Target, a NIPSNAP domain-containing protein or one domain of it: MKVIMRTTVKIVPGKMAEYMEVDKKGEAIAIRAGGSPWKRYGCLSGDSSHTLVYDTEFDSLAAMEAFLEKMFADPERQQLIAKSDACIVSHENELLMPMPMH

Starting design, a 94-residue minibinder: DDDDDDDEEIFEEMFQAVLRLIIFLGRKYGDDEDELEEFKEEFKEKFESMSEEEQEEFAKYALRVLLRFIRFNGGSKESFYDLMRAIKDYIENQ

In silico complex, binder last:
Amino acid sequence: MKVIMRTTVKIVPGKMAEYMEVDKKGEAIAIRAGGSPWKRYGCLSGDSSHTLVYDTEFDSLAAMEAFLEKMFADPERQQLIAKSDACIVSHENELLMPMPMH
Amino acid sequence: DDDDDDDEEIFEEMFQAVLRLIIFLGRKYGDDEDELEEFKEEFKEKFESMSEEEQEEFAKYALRVLLRFIRFNGGSKESFYDLMRAIKDYIENQ
Repeated sequence: MKVIMRTTVKIVPGKMAEYMEVDKKGEAIAIRAGGSPWKRYGCLSGDSSHTLVYDTEFDSLAAMEAFLEKMFADPERQQLIAKSDACIVSHENELLMPMPMH
Repeated sequence: DDDDDDDEEIFEEMFQAVLRLIIFLGRKYGDDEDELEEFKEEFKEKFESMSEEEQEEFAKYALRVLLRFIRFNGGSKESFYDLMRAIKDYIENQ
């Protein structure tokens, strides 16, 4: 069963350009760990100038688990975490599944 | 009633994935394999002792705790032990 990880990131005002460079490197690491290219969304309402939303789809919980293990093992990811943290106010993950309506 | 069986399977699958990820993190960032094995067994035994409704709540809580600590998993032993403490506290309050 497919699952979706939704990540909401609040960016420090003035740090969006710096964050986007970290984002590019983060996506490259995620792709070599077996993840899909990130679907990125800006917000049209609320605190929209500083909020990014990402959806990442996995074919199963097992696929997501394998992906996370590879991400945690990647030494370049470790270096990026400090740079990412300097650019963000907050970061939240949600795990979603298709809702069967039958 | 049979329509709910798929939901139960996803929460058990979710629990097992969360357990494996926490053990993986503990082997990478923790420093006491005996403590980690004891935690693993306590975590599994508590889950198995629960009702279906309690298992769903526990799996959702454990996942939420794991997802919060992933952001700050910068290789810190302290952040891993905060994760373990949050789950142990939940177990003790049931």

The site spanned a helical stretch of the target and the strands beside it. Binder helix 1 lay along target Leu61, Glu65, Leu68, Glu69 and Phe72, with binder Arg20 forming a salt bridge to target Glu65. Binder helix 3 also reached target Leu68 and Phe72, and covered the target's strand residues His91, Asn93 and Leu95. All structures and binding outcomes here were computed, and none was measured. A script chose the mutations, all in the binder, and each mutant was made from the running best.

Following R20S, F24V, R71V and F72Y, the complex showed impaired predicted binding, and the starting design stayed. Binder Arg20 had paired with target Glu65, binder Phe24 had rested on target Glu69 and Phe72, and binder Arg71 had lain against target His91. The binder's own Phe72, in a loop, had only grazed target Asp85. Shorter side chains may have given up useful contacts, but the mutant could not be placed reliably on the target.

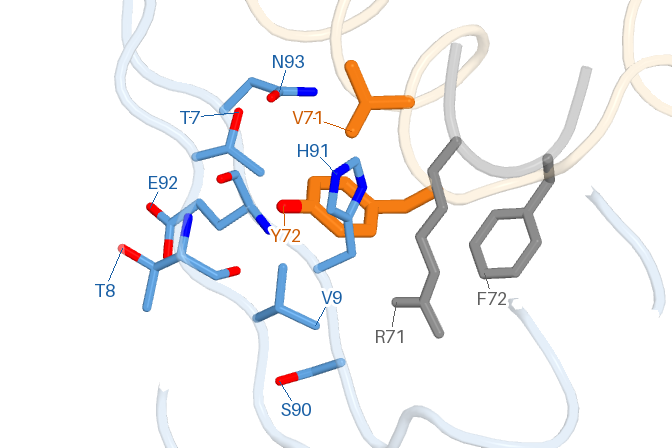
F72Y and R71V overlaid on the earlier pose near target His91, Glu92 and Asn93, with old side chains gray, new ones orange and target residues blue. The close-ups each come from a single predicted structure, whose polar contacts are dashed; only those that persist from model to model count as bonds in the text.

For K28R with I70H, predicted affinity declined from the running best, and the pair was dropped. Binder Ile70 in helix 3 had sat against the hydrophobic target residues Leu68 and Phe72, while binder Lys28 had just brushed the latter. Histidine changed both shape and polarity at that patch, but without a dependable model of the complex, neither mutation could be singled out.

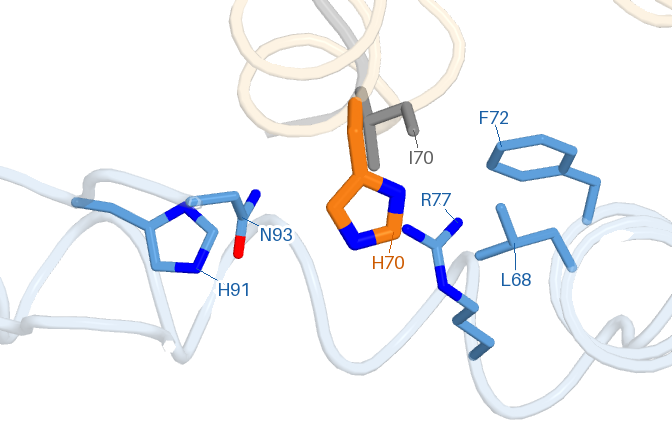
I70H overlaid on the earlier pose, among target Leu68, Phe72 and Arg77.

The predicted effect of M14T, L21V, L67Q and N73E was reduced target engagement, so none was kept. Binder Leu21 had nestled among target Glu65, Leu68 and Glu69, and binder Leu67 had covered target Asn93. Binder Met14 and Asn73 had made little or no contact. No clear binding arrangement emerged, perhaps because one packed leucine was shortened and the other made polar.

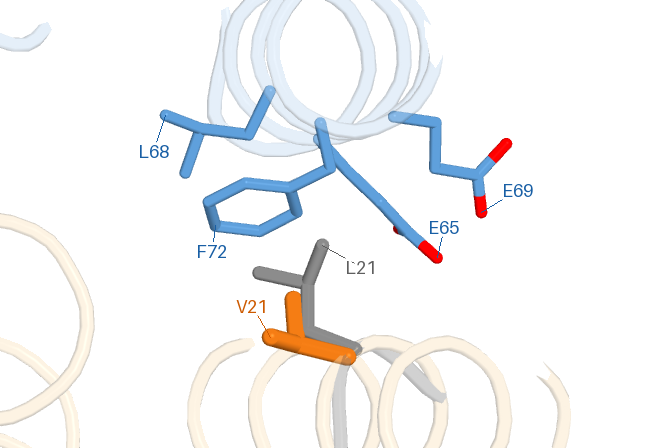
L21V overlaid on the earlier pose, beside target Glu65, Leu68 and Glu69.

Together, I10W, L63V and N73L weakened computed affinity for the target and were set aside. Binder Ile10 had fitted against target Met1 and Leu61, binder Leu63 had met target Leu95, and binder Asn73 had lacked a regular partner. Tryptophan may have been too bulky near the start of helix 1, although the mutant's position was too uncertain to show this.

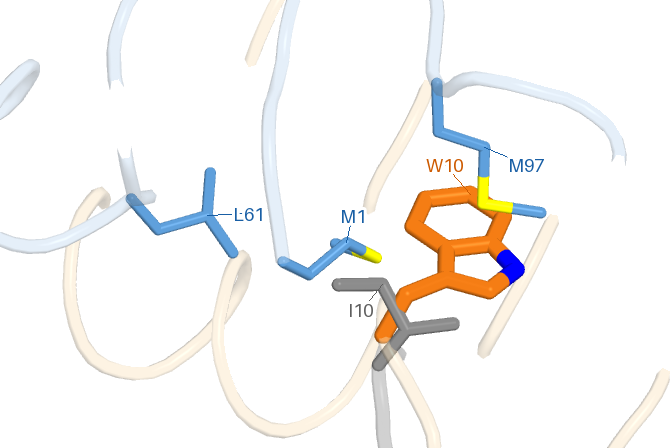
I10W with target Met1, Leu61 and Met97.

Swapping in E13I, F24S and L25E left a weaker predicted binder, which was discarded. Binder Glu13 had leaned on target Leu61, and binder Phe24 and Leu25 had both helped cover target Phe72. The mutant gave no trustworthy complex. Plausibly, a small serine and a charged glutamate were poor cover for an aromatic ring.

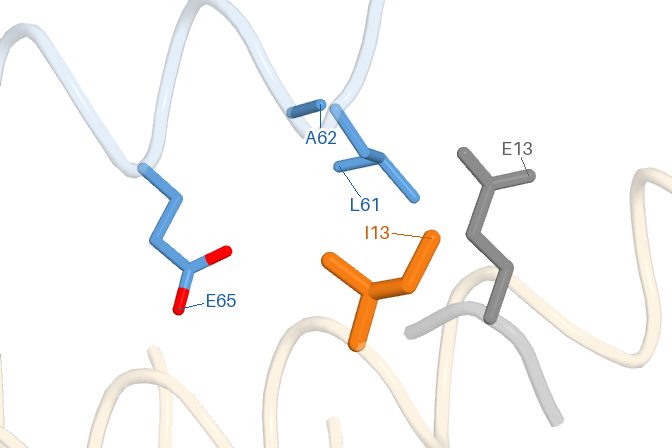
E13I with target Leu61, Ala62 and Glu65.

Introducing D3H, R20Y and G75S lowered predicted binding, and the starting design was retained. Binder Asp3 and Gly75 were loop residues with little or no contact, whereas binder Arg20 had offered a positive charge to target Glu65. Tyrosine could not replace that salt bridge, a possible cause shared with the R20S mutant, though neither was docked convincingly.

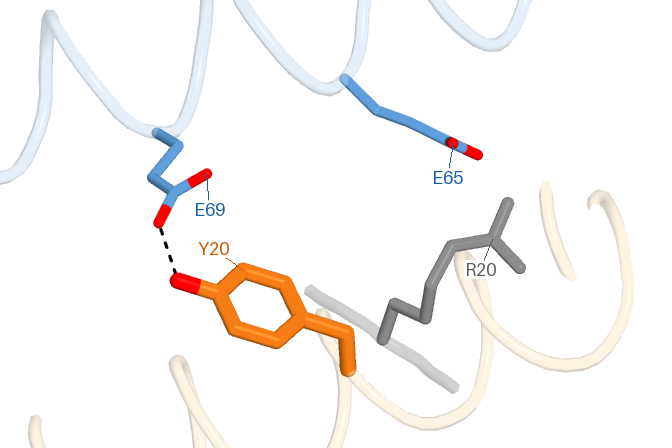
R20Y with target Glu65 and Glu69.

Following M14R, F24R and N73Q, modelled binding was impaired, and the running best stood. Binder Met14 had skimmed target Leu61, binder Phe24 had lain on target Glu69 and Phe72, and binder Asn73 had held no lasting contact. The arginines may have brought charge too close to hydrophobic surface, but there was no reliable structure in which to check.

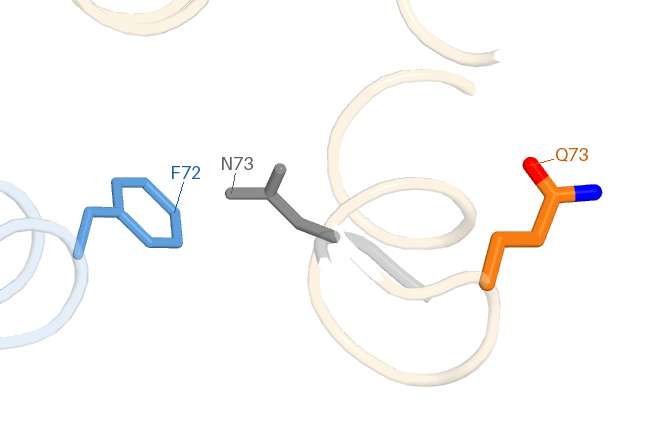
N73Q overlaid on the earlier pose, near target Phe72.

For R68D, I70H and R71G, predicted affinity showed a large improvement, and this mutant became the running best. Binder His70 kept the isoleucine's packing on target Leu68 and Phe72, added target Met71, and made backbone and side-chain hydrogen bonds with target Arg77. Binder Gly71 gave up the arginine's packing on target His91, only brushing it and target Arg77, while binder Asp68 came into light contact with target His91 and Asn93. Elsewhere, binder Met14 settled on target Leu61 and binder Leu66 on target Phe72.

I70H had fared worse alongside K28R, so its company evidently mattered. Removing long, positive side chains from helix 3 may have let it approach target Arg77, where a histidine ring could both pack and hydrogen bond.

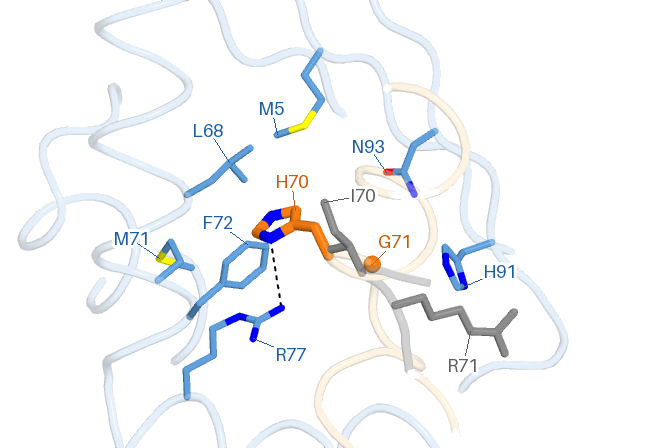
I70H and R71G with target Leu68, Met71, Phe72, Arg77 and His91.

The computed effect of A17V and N73S was improved target engagement, and both were carried forward. Binder Val17 lay on target Glu65 as the alanine had, with more nonpolar surface to offer. Binder Ser73 just reached target Ile81 and Asp85, where the asparagine had found no steady partner. Binder Gly75 also gained a backbone hydrogen bond to target Gln78, while binder Leu21 lost its packing on target Phe72. Either a fuller fit on helix 1 or a better seated loop could have accounted for the gain.

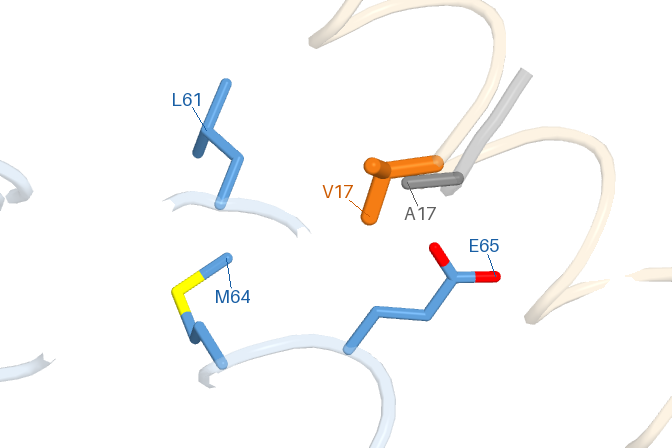
A17V with target Leu61, Met64 and Glu65.

Together, L63V, R64H and G75H improved predicted affinity and gave a new running best. Where the loop glycine had offered only backbone, binder His75 packed against target Phe72 and Gln78 and hydrogen bonded to the glutamine. A polar ring seemed well suited to this boundary between aromatic and polar surface, although its share of the gain was not isolated. Binder Val63 still met target Leu95, and binder His64 made a faint new contact with target Asn93.

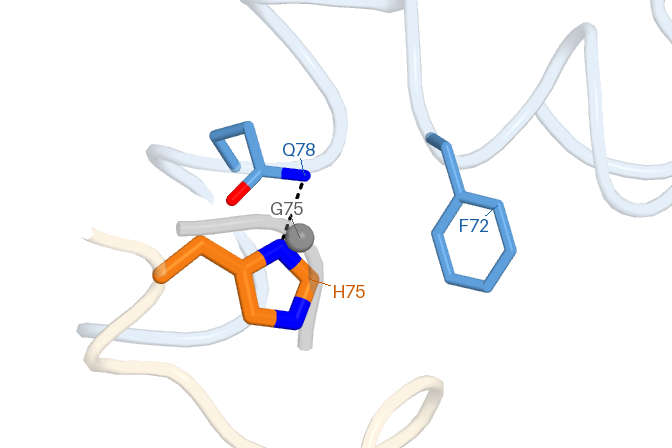
G75H beside target Phe72 and Gln78, with the old binder overlaid on the new pose.

Swapping in I10R and G71H left a far weaker binder in the prediction, and neither was kept. Binder Ile10 had occupied a nonpolar spot by target Met1 and Leu61, and binder Gly71 had sat just within reach of target Arg77, Ile81 and His91. No credible complex was obtained. Charge at the first position or crowding at the second could have been responsible.

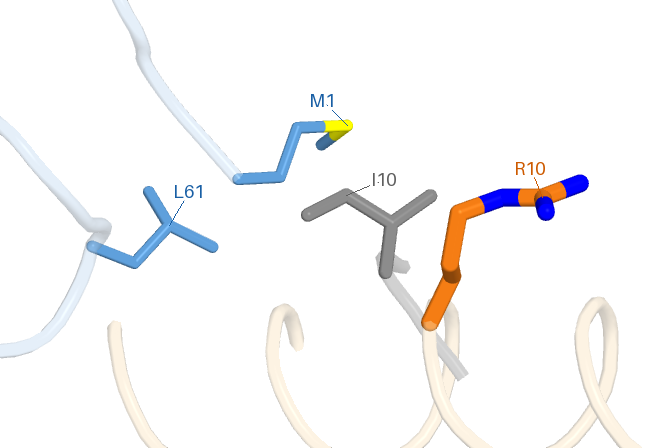
I10R overlaid on the earlier pose, beside target Met1 and Leu61.

Introducing E13F, V17N and L25N sharply lowered predicted binding, so the running best stayed. Binder Glu13, Val17 and Leu25 had rested on target Leu61, Glu65 and Phe72, respectively. Asparagine, being polar and a poor helix former, may have undermined both the contact face and helix 1 itself. The mutant's placement was unresolved, leaving the phenylalanine's part unknown.

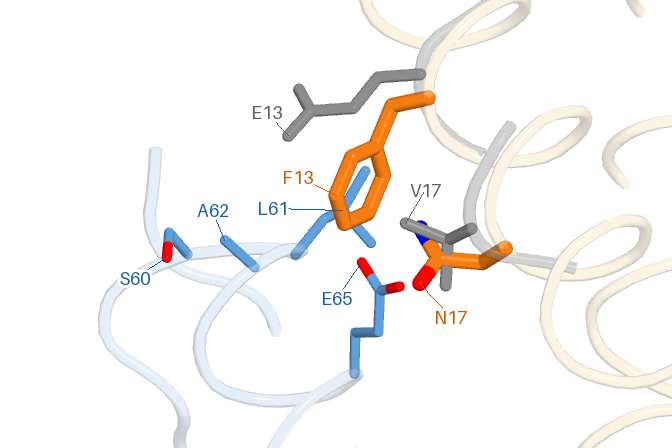
E13F and V17N overlaid on the earlier pose, near target Leu61, Ala62 and Glu65.

Following E13W, F24R, G71N and S73F, the complex showed severely impaired predicted binding, and the mutant was dropped. In the running best, binder Ser73 had by then come to pack on target Ile81 and hydrogen bond to target Asp85, while binder Glu13 and Phe24 met target Leu61 and Glu69, respectively. Enlarging binder Gly71 and Ser73 may have pushed the end of helix 3 away from the target, but no dependable pose was available to separate this from the changes in helix 1.

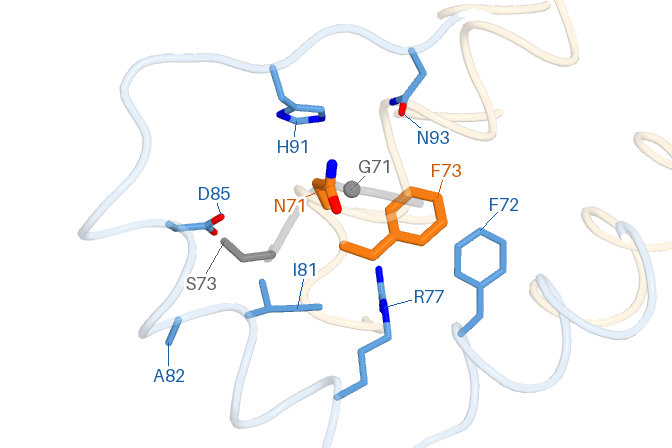
G71N and S73F with target Arg77, Ile81, Asp85 and His91.

For S73A with H75N, predicted affinity showed no real departure from the running best, which was retained. Binder Ala73 lost the serine's contacts with target Ile81 and Asp85. Binder Asn75 lost the histidine's packing on target Phe72 and Gln78 but made a backbone hydrogen bond to the latter. That these losses cost so little suggested that neither loop side chain was essential, however useful its contacts had looked.

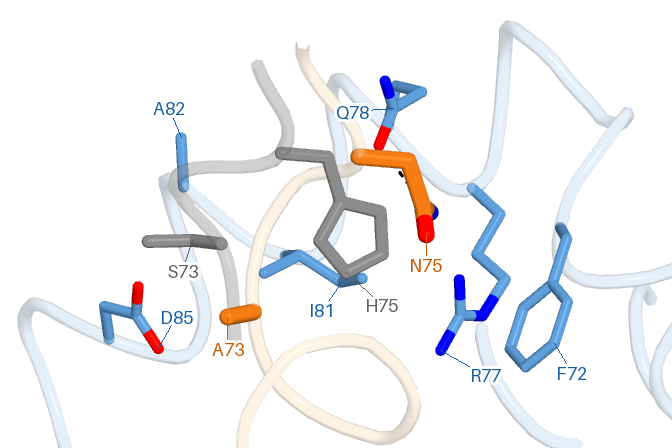
H75N and S73A with target Phe72, Gln78, Ile81 and Asp85.

The modelled effect of I10L, K28R, F72S and E92G was improved target engagement, and all were carried forward. Binder Arg28 packed against target Ala73, which the lysine had only grazed. Binder Leu10 stayed on target Met1 but left target Leu61. Binder Ser72 touched target Ile81 and His91 as lightly as the phenylalanine had, and binder position 92 in helix 4 remained out of contact. The arginine may have helped, but these modest shifts did not clearly explain the gain.

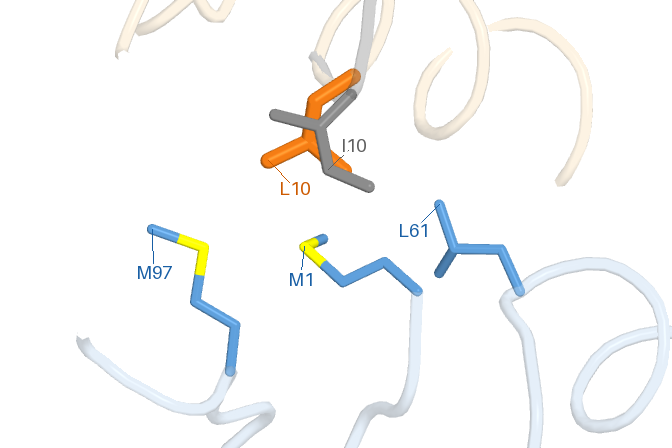
I10L with target Met1, Leu61 and Met97.

Together, L67I and F69L greatly weakened predicted affinity and were rejected. Binder Leu67 had packed among target Met5, Leu68 and Asn93, with a backbone hydrogen bond to the asparagine. Isoleucine lost that bond and target Leu68, picking up target Leu95 instead. Binder Leu69 still lay on target Phe72, as the phenylalanine had. Binder His70 gained contact with target Phe67, but binder His75 lost its hydrogen bond to target Gln78. Branching nearer the backbone at position 67, or losing the ring at 69, may have shifted helix 3 and its loop, conservative though both mutations looked.

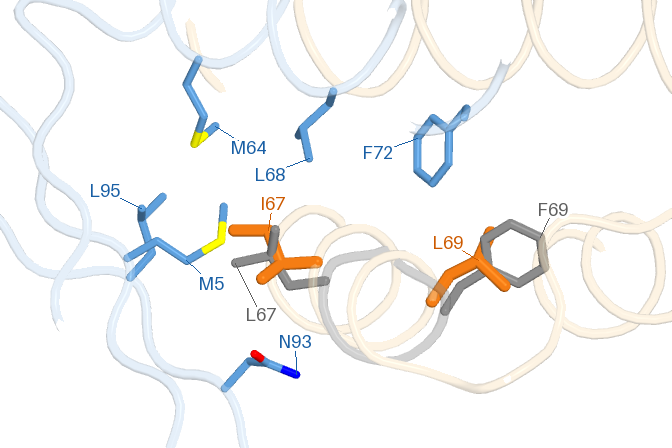
L67I and F69L with target Met5, Leu68, Phe72, Asn93 and Leu95.

Swapping in E12K, E38D and D82N left about an equally good predicted binder, and the running best was unchanged. These binder positions, in helices 1, 2 and 4, had no persistent contact with the target before or after, which probably explained why even a charge reversal was tolerated. Binder Leu21 regained packing on target Phe72 without evident benefit.

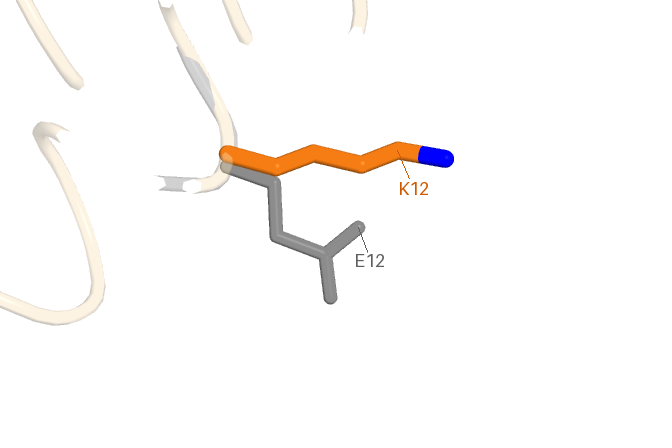
E12K, with no target residue near enough to be drawn.

Introducing L21H, L67Y, G71H and S72I lowered computed binding by a wide margin, and the mutant was discarded. Binder Leu21 and Leu67 had converged on target Leu68 from separate helices, while binder Gly71 and Ser72 had skirted target Ile81 and His91. Larger side chains may have overfilled this region, although the complex could not be modelled with confidence. Every mutant that replaced binder Gly71 had fared far worse, always with other mutations present.

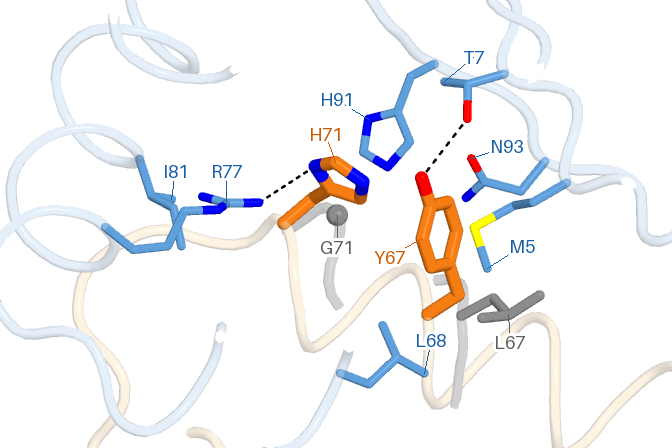
L67Y and G71H with target Met5, Leu68, Arg77, His91 and Asn93.

The best design overall carried I10L, A17V, K28R, L63V, R64H, R68D, I70H, R71G, F72S, N73S, G75H and E92G. It was predicted to bind far better than the starting design, and its interface was modelled with confidence.

Final sequence: DDDDDDDEELFEEMFQVVLRLIIFLGRRYGDDEDELEEFKEEFKEKFESMSEEEQEEFAKYAVHVLLDFHGSSGHSKESFYDLMRAIKDYIGNQ

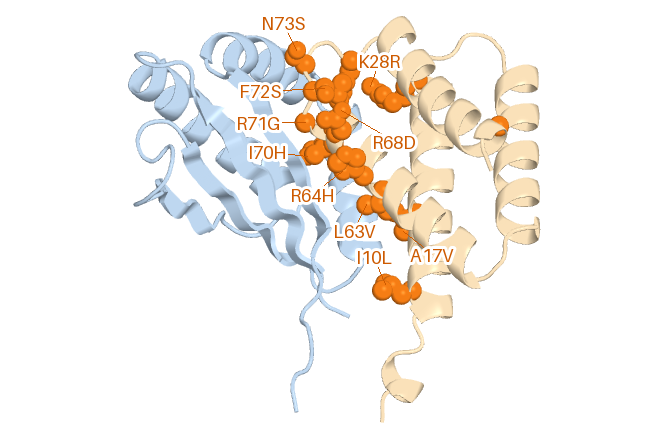
The whole final complex, with the target pale blue, the binder pale orange and side chains that differ from the start shown as orange spheres.

The predictions favored a binder that enclosed target Leu68 and Phe72 with hydrophobic side chains, supplied here by binder Leu21, Leu25, Leu66, Leu67 and Phe69. The largest gain came with binder His70, which joined that patch and hydrogen bonded to target Arg77, together with glycine at binder position 71 and aspartate at 68. Along helix 1, the favored pattern was an aliphatic residue at position 10 for target Met1, valine at 17 and arginine at 20 for target Glu65, and phenylalanine at 24 for target Glu69. Binder loop positions 73 and 75 were more forgiving, accepting serine or alanine and histidine or asparagine, respectively.

The predictions disfavored mutants that put polar or charged residues at binder positions 10, 17, 21, 24 or 25, removed the salt bridge at 20, added bulk at 71, or reshaped binder Leu67 and Phe69. Because the mutations came in groups, these preferences applied most firmly to combinations: I70H, L63V and K28R each appeared in both a weaker and a stronger predicted binder.